Researcher: The target is the pyocin activator protein PrtN: MSNTFAMLLAKHKATSLSLTEVREGYFPHLKTDKSLRALITKGEIKLPTFKAHPSRVAPLRVRVEDLATYLDTQAQTAA

The starting minibinder is: SPNMSKSEKLKEASRIFKEIYKEWKKKKGISFEEFKENVDALSEAFSIFKEKLGLSNEQAAEILIKLINQ

Predicted starting complex, target first:
Amino acid sequence: MSNTFAMLLAKHKATSLSLTEVREGYFPHLKTDKSLRALITKGEIKLPTFKAHPSRVAPLRVRVEDLATYLDTQAQTAA
Amino acid sequence: SPNMSKSEKLKEASRIFKEIYKEWKKKKGISFEEFKENVDALSEAFSIFKEKLGLSNEQAAEILIKLINQ
């Protein structure tokens, strides 16, 4: 387990987050969930998403493990 | 063990979690609430859950969150 993964688990006390929670916590420069979703769909933010149930209208969620990987990757390339 | 049920794995994980806490309390003097928020302690518990109970990352994280939220 990476330090980031353990930190996110301790902070959020959850294994997945809503797209809103992800945006507010980690992409505060993006003012709408639609903006975040568009960047993920384009591949500009390499962050996997999933739906908790099989429905075309089900909200997107992010696994904490995948968010941790994304944040660690960004830290490596931000230098 | 491969023949443990989900309920049995959770019970064994709870026992292991309490044992890890006892060692952390002895060595570091931290409370159980501090232990549940300590990154190194959670990382240790996660690793032991995977090894001892044969869990995936997702399964170990799920169990850990259940124990933290008690």

Modeller: Every structure and outcome here is a computational prediction, not an experimental measurement.

Researcher: Assume I65M is introduced into the binder. Is binding predicted to drop?

Modeller: Yes, it is predicted to drop. Ile65, in the binder's fourth helix, nestles against the target's Leu9, Lys13, Ala14 and Thr15, where a helix gives way to a loop. With methionine, the binder can't be placed reliably. Both side chains are hydrophobic, so perhaps this particular design depends on isoleucine's more rigid shape. The starting design remains the parent, meaning the best so far.

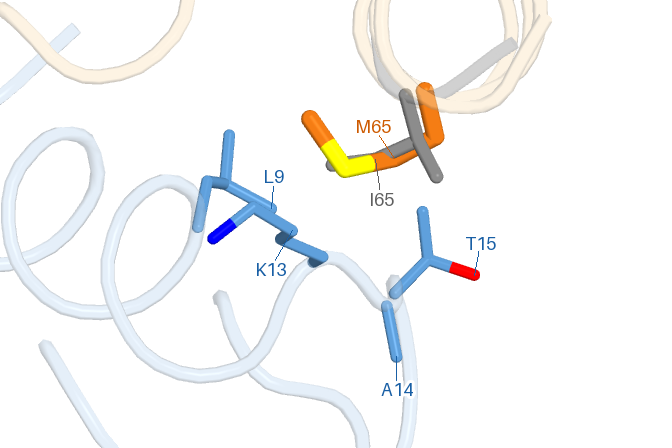
I65M, with the old side chain in gray, the new one in orange, and the target's Leu9, Lys13, Ala14 and Thr15 in blue. These views use one predicted model apiece and draw its polar contacts as dashes; only those that persist from model to model count as bonds in the text.

Researcher: Is the L64V mutant a poorer binder than the parent?

Modeller: Yes, a poorer one by prediction. The binder's Leu64, in the same helix, only grazes the target's Leu9, yet shortening it to valine leaves the binding arrangement uncertain. So faint a contact hardly explains that. Leucine may help to support the binder's own helices.

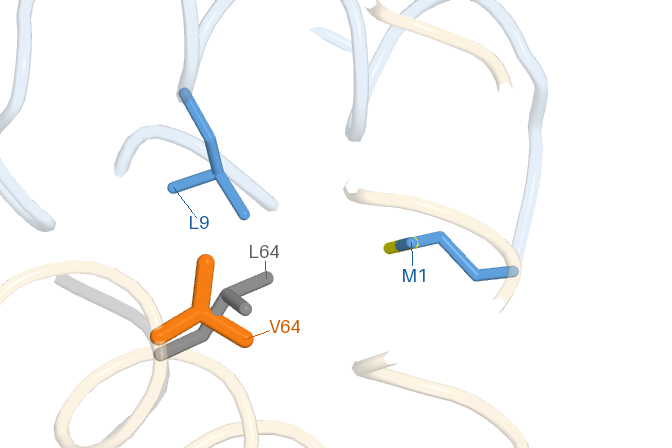
L64V, shown with the target's Met1 and Leu9.

Researcher: If you tried L64F, what would you anticipate for binding?

Modeller: A predicted decline. Phenylalanine puts a broad ring where leucine brushed the target's Leu9, and no dependable complex emerges. Since a smaller and a larger hydrophobic residue both lose ground, I infer that this position is sensitive to size and shape. Leu64 stays.

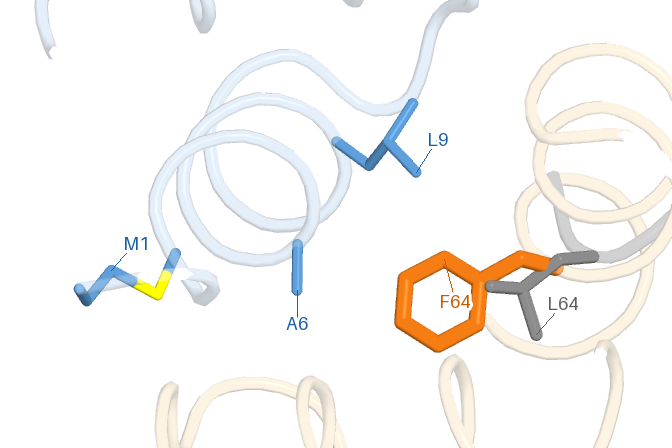
L64F, shown with the target's Met1, Ala6 and Leu9.

Researcher: Is V39I worth synthesizing if my goal is tighter binding?

Modeller: Probably not, as predicted binding looks unchanged. Val39, in the binder's third helix, rests against the target's Asn3, Ala6 and Met7. Isoleucine keeps Ala6 and Met7 but lets go of Asn3. Either branched hydrophobic side chain seems to cover this part of the target's helix adequately, and the parent keeps valine.

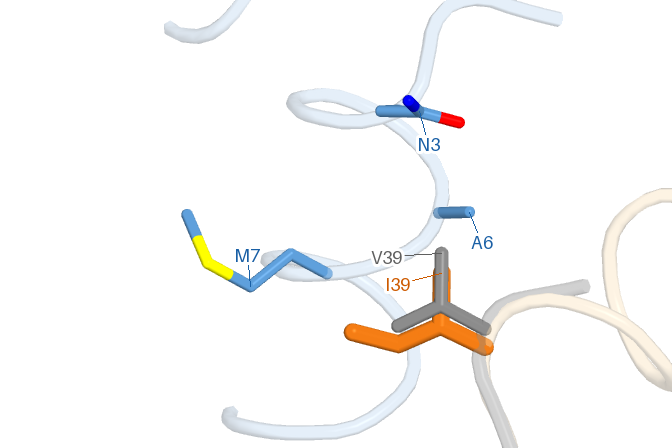
V39I, shown with the target's Asn3, Ala6 and Met7.

Researcher: Does the binder do worse than the parent after I68R?

Modeller: Yes, it is expected to bind worse. Ile68, near the end of the fourth helix, lies against the target's Lys13. With arginine, there is no trustworthy placement. Lysine has a long hydrocarbon stem that a nonpolar neighbour can cover, and arginine may give up that fit while bringing two positive charges together.

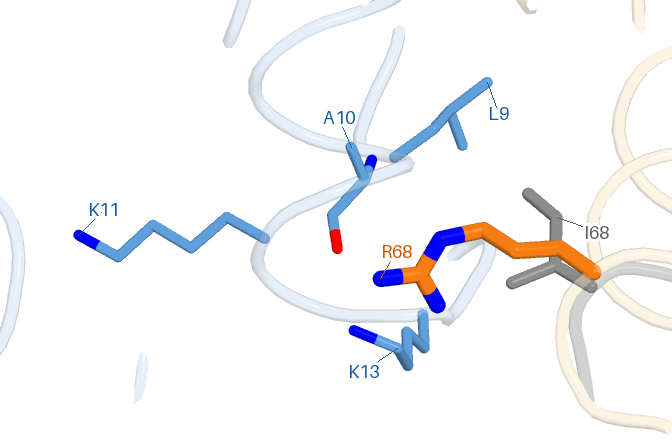
I68R, with the mutant overlaid on the parent's pose, beside the target's Leu9, Ala10, Lys11 and Lys13.

Researcher: Evaluate the effect of N69F on affinity.

Modeller: Predicted affinity decreases. The binder's Asn69 makes a hydrogen bond to the backbone of the target's Lys13. Phenylalanine's side chain can't form that bond, and the mutant has no well-defined position on the target. The bond plausibly helps to secure the end of the binder's helix, so asparagine stays.

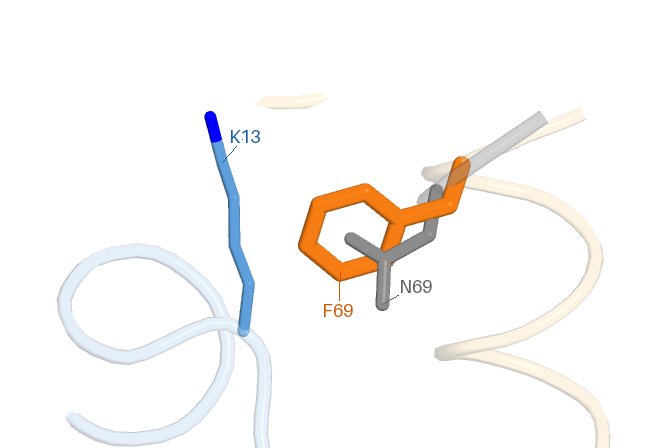
N69F, shown with the target's Lys13.

Researcher: Suppose A61S is introduced. Is binding predicted to drop?

Modeller: No, it is predicted to stay level. Ala61, in the binder's fourth helix, makes only glancing contact with the target's Phe5, Leu9 and Thr15, and serine does the same. There appears to be room for a hydroxyl but no benefit from it. The parent keeps alanine.

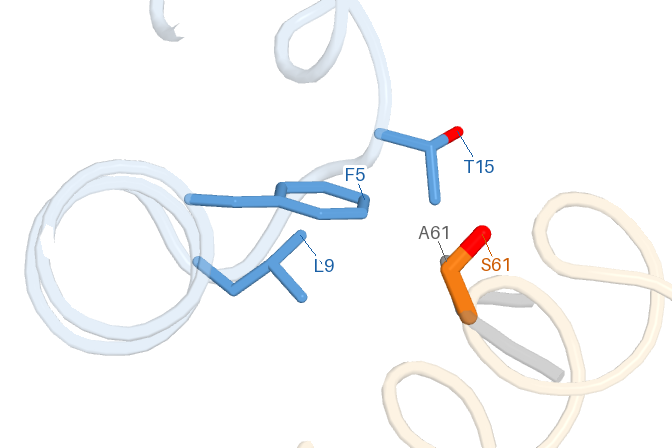
A61S, shown with the target's Phe5, Leu9 and Thr15.

Researcher: Is the I65Y mutant a poorer binder than the parent?

Modeller: Yes, it is computed to be poorer. Isoleucine's fit against the target's Leu9, Lys13, Ala14 and Thr15 gives way to an uncertain complex. Tyrosine's large, rigid ring may simply be too bulky for the space where the target's helix ends.

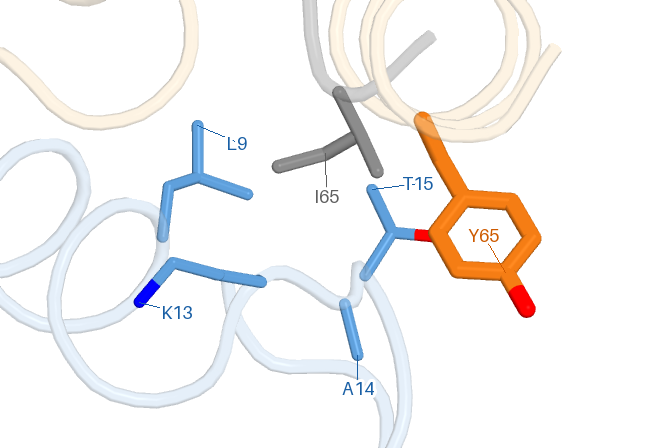
I65Y, shown with the target's Leu9, Lys13, Ala14 and Thr15.

Researcher: And if you tried I65Q, what would you anticipate?

Modeller: A decline in predicted binding. Glutamine is closer to isoleucine in size, but this mutant can't be positioned with confidence either. A polar amide is probably a poor partner for the target's Leu9 and Ala14, because burying it there would cost hydrogen bonds to water. Ile65 stays.

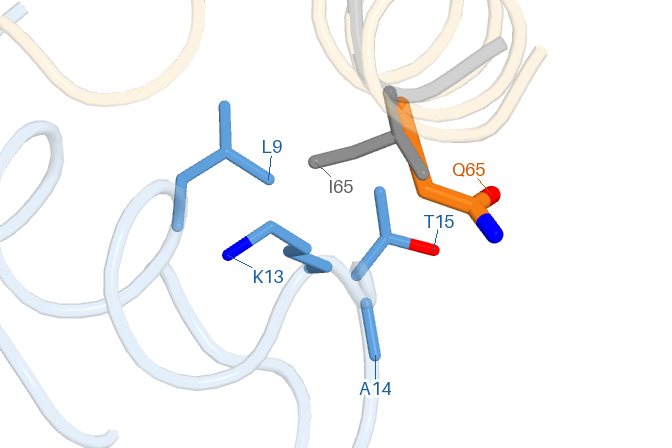
I65Q, shown with the target's Leu9, Lys13, Ala14 and Thr15.

Researcher: Is I68Q worth making for tighter binding?

Modeller: No, the prediction is that it binds worse. Glutamine replaces the isoleucine lying along the target's Lys13, and how the two proteins meet becomes unclear. Glutamine is neutral, so charge repulsion can't be the common reason that it and arginine lose out. Loss of hydrophobic contact would fit both.

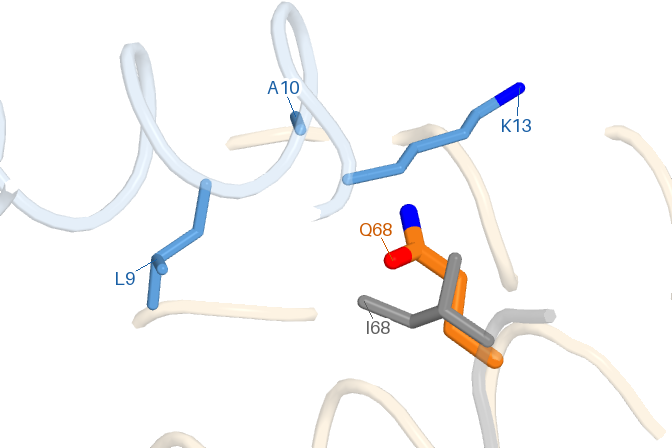
I68Q, shown with the target's Leu9, Ala10 and Lys13.

Researcher: Is the binder worse than the parent after E58Q?

Modeller: No, it is predicted to bind far better. Glu58, early in the binder's fourth helix, just reaches Arg63 on a target strand. Glutamine lightly touches both Arg63 and Thr15, which is too small a difference to explain the gain. Removing a negative charge might ease repulsion from the target's Glu65, which contacts the binder's neighbouring Asn57, but that is conjecture. This mutant becomes the parent.

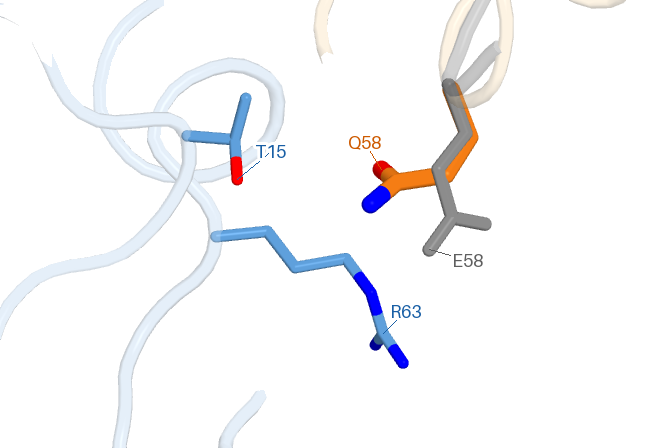
E58Q, shown with the target's Thr15 and Arg63.

Researcher: Evaluate the effect of E37L+L42Q+F46W on affinity.

Modeller: Predicted affinity falls steeply. Glu37, in the binder's second helix, formed a salt bridge with the target's Lys13 in the starting design, but now only skims Lys13 and Ala10. In the third helix, Leu42 sits against the target's Ala10, and Phe46 against its Met1 and Phe5. The mutant has no reliable bound arrangement. Losing the acid, putting an amide on a nonpolar patch or enlarging the ring could each be responsible, and I can't separate them. None is carried forward.

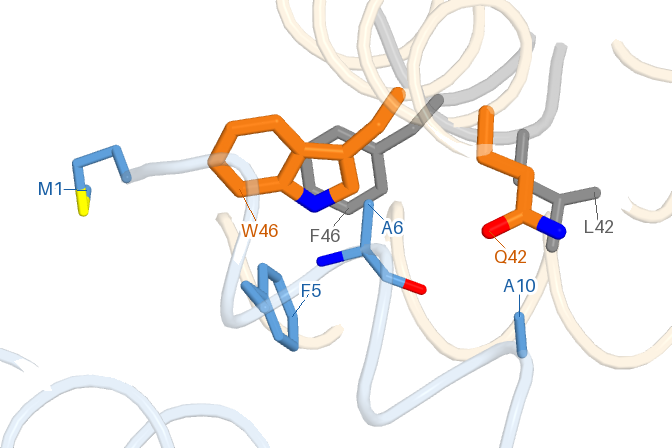
L42Q and F46W, shown with the target's Met1, Phe5, Ala6 and Ala10.

Researcher: Assume L42I is introduced alone. Is binding predicted to drop?

Modeller: No, it is predicted to rise. Leucine leans on the target's Ala10, whereas isoleucine reaches both Ala6 and Ala10, a helical turn apart. The binder's Ser43 also regains the contact with the target's Met1 that it had at the start. Alanines leave a shallow nonpolar surface, which a side chain branching close to the backbone may cover better. The parent now carries E58Q+L42I.

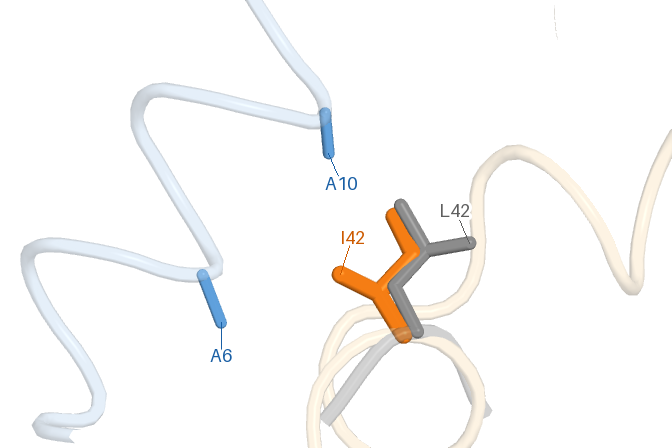
L42I, shown with the target's Ala6 and Ala10.

Researcher: Is the S43A+F46H+N57S mutant a poorer binder than the parent?

Modeller: No, it is predicted to be a better one. Serine at binder position 43 rests on the target's Met1, while alanine merely brushes Met1 and Ala6. His46 keeps phenylalanine's contact with Met1 but loses Phe5. In the fourth helix, Ser57 preserves asparagine's hydrogen bond to the target's Glu65, with less contact around it. Meanwhile, the binder's Ile42 gains the target's Leu9. Smaller side chains may let the helices settle closer, though no single change can take the credit. All three join the parent.

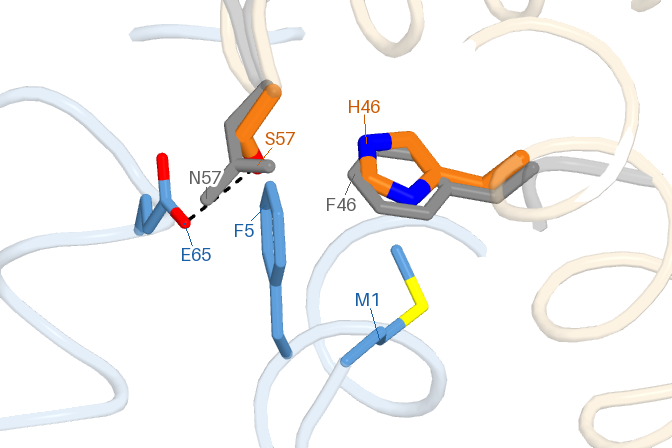
F46H and N57S, shown with the target's Met1, Phe5 and Glu65.

Researcher: If you tried I65M on this parent, what would you anticipate?

Modeller: Essentially no change in predicted binding. Methionine meets the target's Leu9, Lys13, Ala14 and Thr15, just as isoleucine does. The same change hurt the starting design, so perhaps the improved interface now holds firmly enough to accommodate a more flexible side chain. An outcome can depend on the rest of the binder. With nothing gained, Ile65 stays.

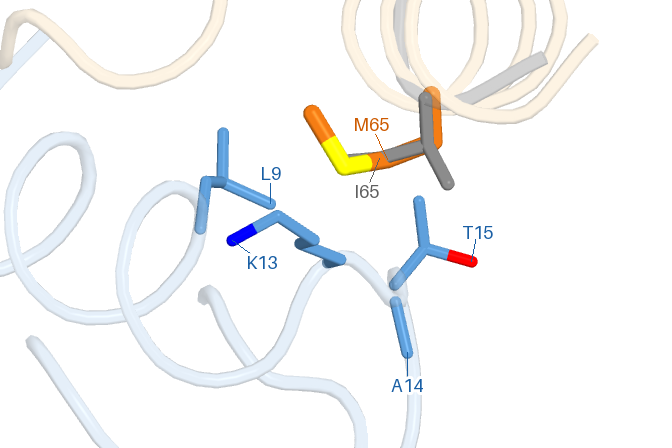
I65M in the current parent, shown with the target's Leu9, Lys13, Ala14 and Thr15.

Researcher: Is S57T+E62P+N69V worth synthesizing for tighter binding?

Modeller: No, it is expected to bind far worse. All three changes lie in the binder's fourth helix. Thr57 touches the target's Phe5 instead of hydrogen bonding to its Glu65. Pro62 keeps glutamate's contact with the target's Thr15, but proline tends to distort helices. Val69 rests against the target's Lys13 without the bond to its backbone. Elsewhere, the binder's His46 picks up Phe5 and its Ile65 loses Thr15. The lost hydrogen bonds and the proline are all plausible causes, and the parent stands.

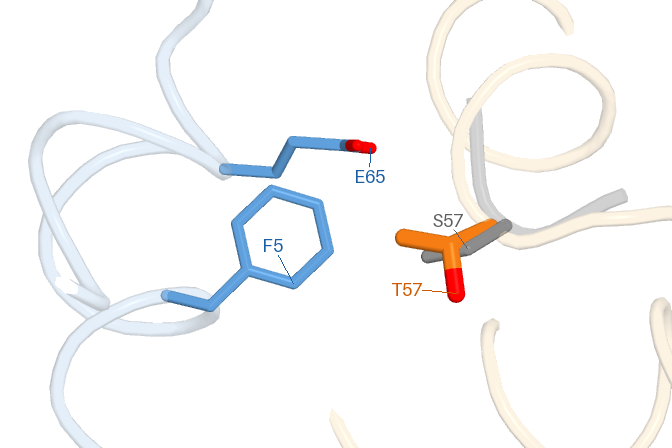
S57T, shown with the target's Phe5 and Glu65.

Researcher: Does the binder do worse than the parent after I20M?

Modeller: No, it is predicted to bind about the same. Position 20 is in the binder's first helix, and neither isoleucine nor methionine makes consistent contact with the target. A hydrophobic exchange away from the interface presumably has little to offer binding. Ile20 stays.

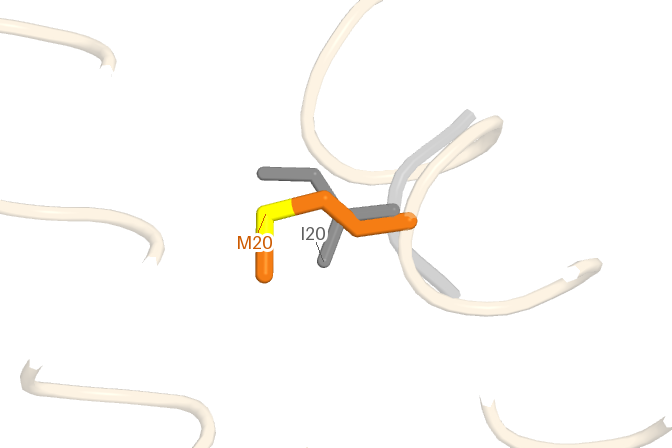
I20M, with no target residue close enough to be drawn.

Researcher: Which design is best overall?

Modeller: The one carrying L42I+S43A+F46H+N57S+E58Q. It is predicted to bind far better than the starting design, and its interface is modelled with confidence. Its sequence is: SPNMSKSEKLKEASRIFKEIYKEWKKKKGISFEEFKENVDAIAEAHSIFKEKLGLSSQQAAEILIKLINQ

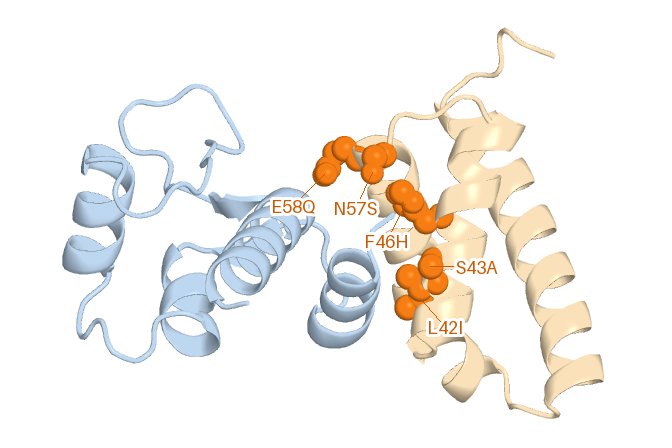
The whole final complex, with the target in pale blue, the binder in pale orange, and side chains that differ from the start as orange spheres.

Researcher: What does this target want from a binder?

Modeller: The predictions favor hydrophobic cover for the target's first helix and the loop after it. In the binder's third helix, that means valine or isoleucine at 39 against the target's Ala6 and Met7, and isoleucine at 42 across Ala6, Leu9 and Ala10. His46 meets the target's Met1, though it is favored only as part of a set with Ala43 and Ser57.

In the fourth helix, Ile65 fits against the target's Leu9, Lys13, Ala14 and Thr15, with methionine tolerated only in the improved design. The binder's Glu62 also rests on Thr15. Hydrogen bonds flank this patch, from Ser57 to the target's Glu65 and from Asn69 to its Lys13 backbone. Neutral glutamine at 58 is strongly favored over glutamate, for reasons the contacts leave open.

Judging from the starting design, the predictions argue against tyrosine or glutamine at binder position 65, arginine or glutamine at 68, resizing Leu64, and phenylalanine at 69. Glutamine at 42 and proline at 62 also deserve caution, although each appears only alongside other changes.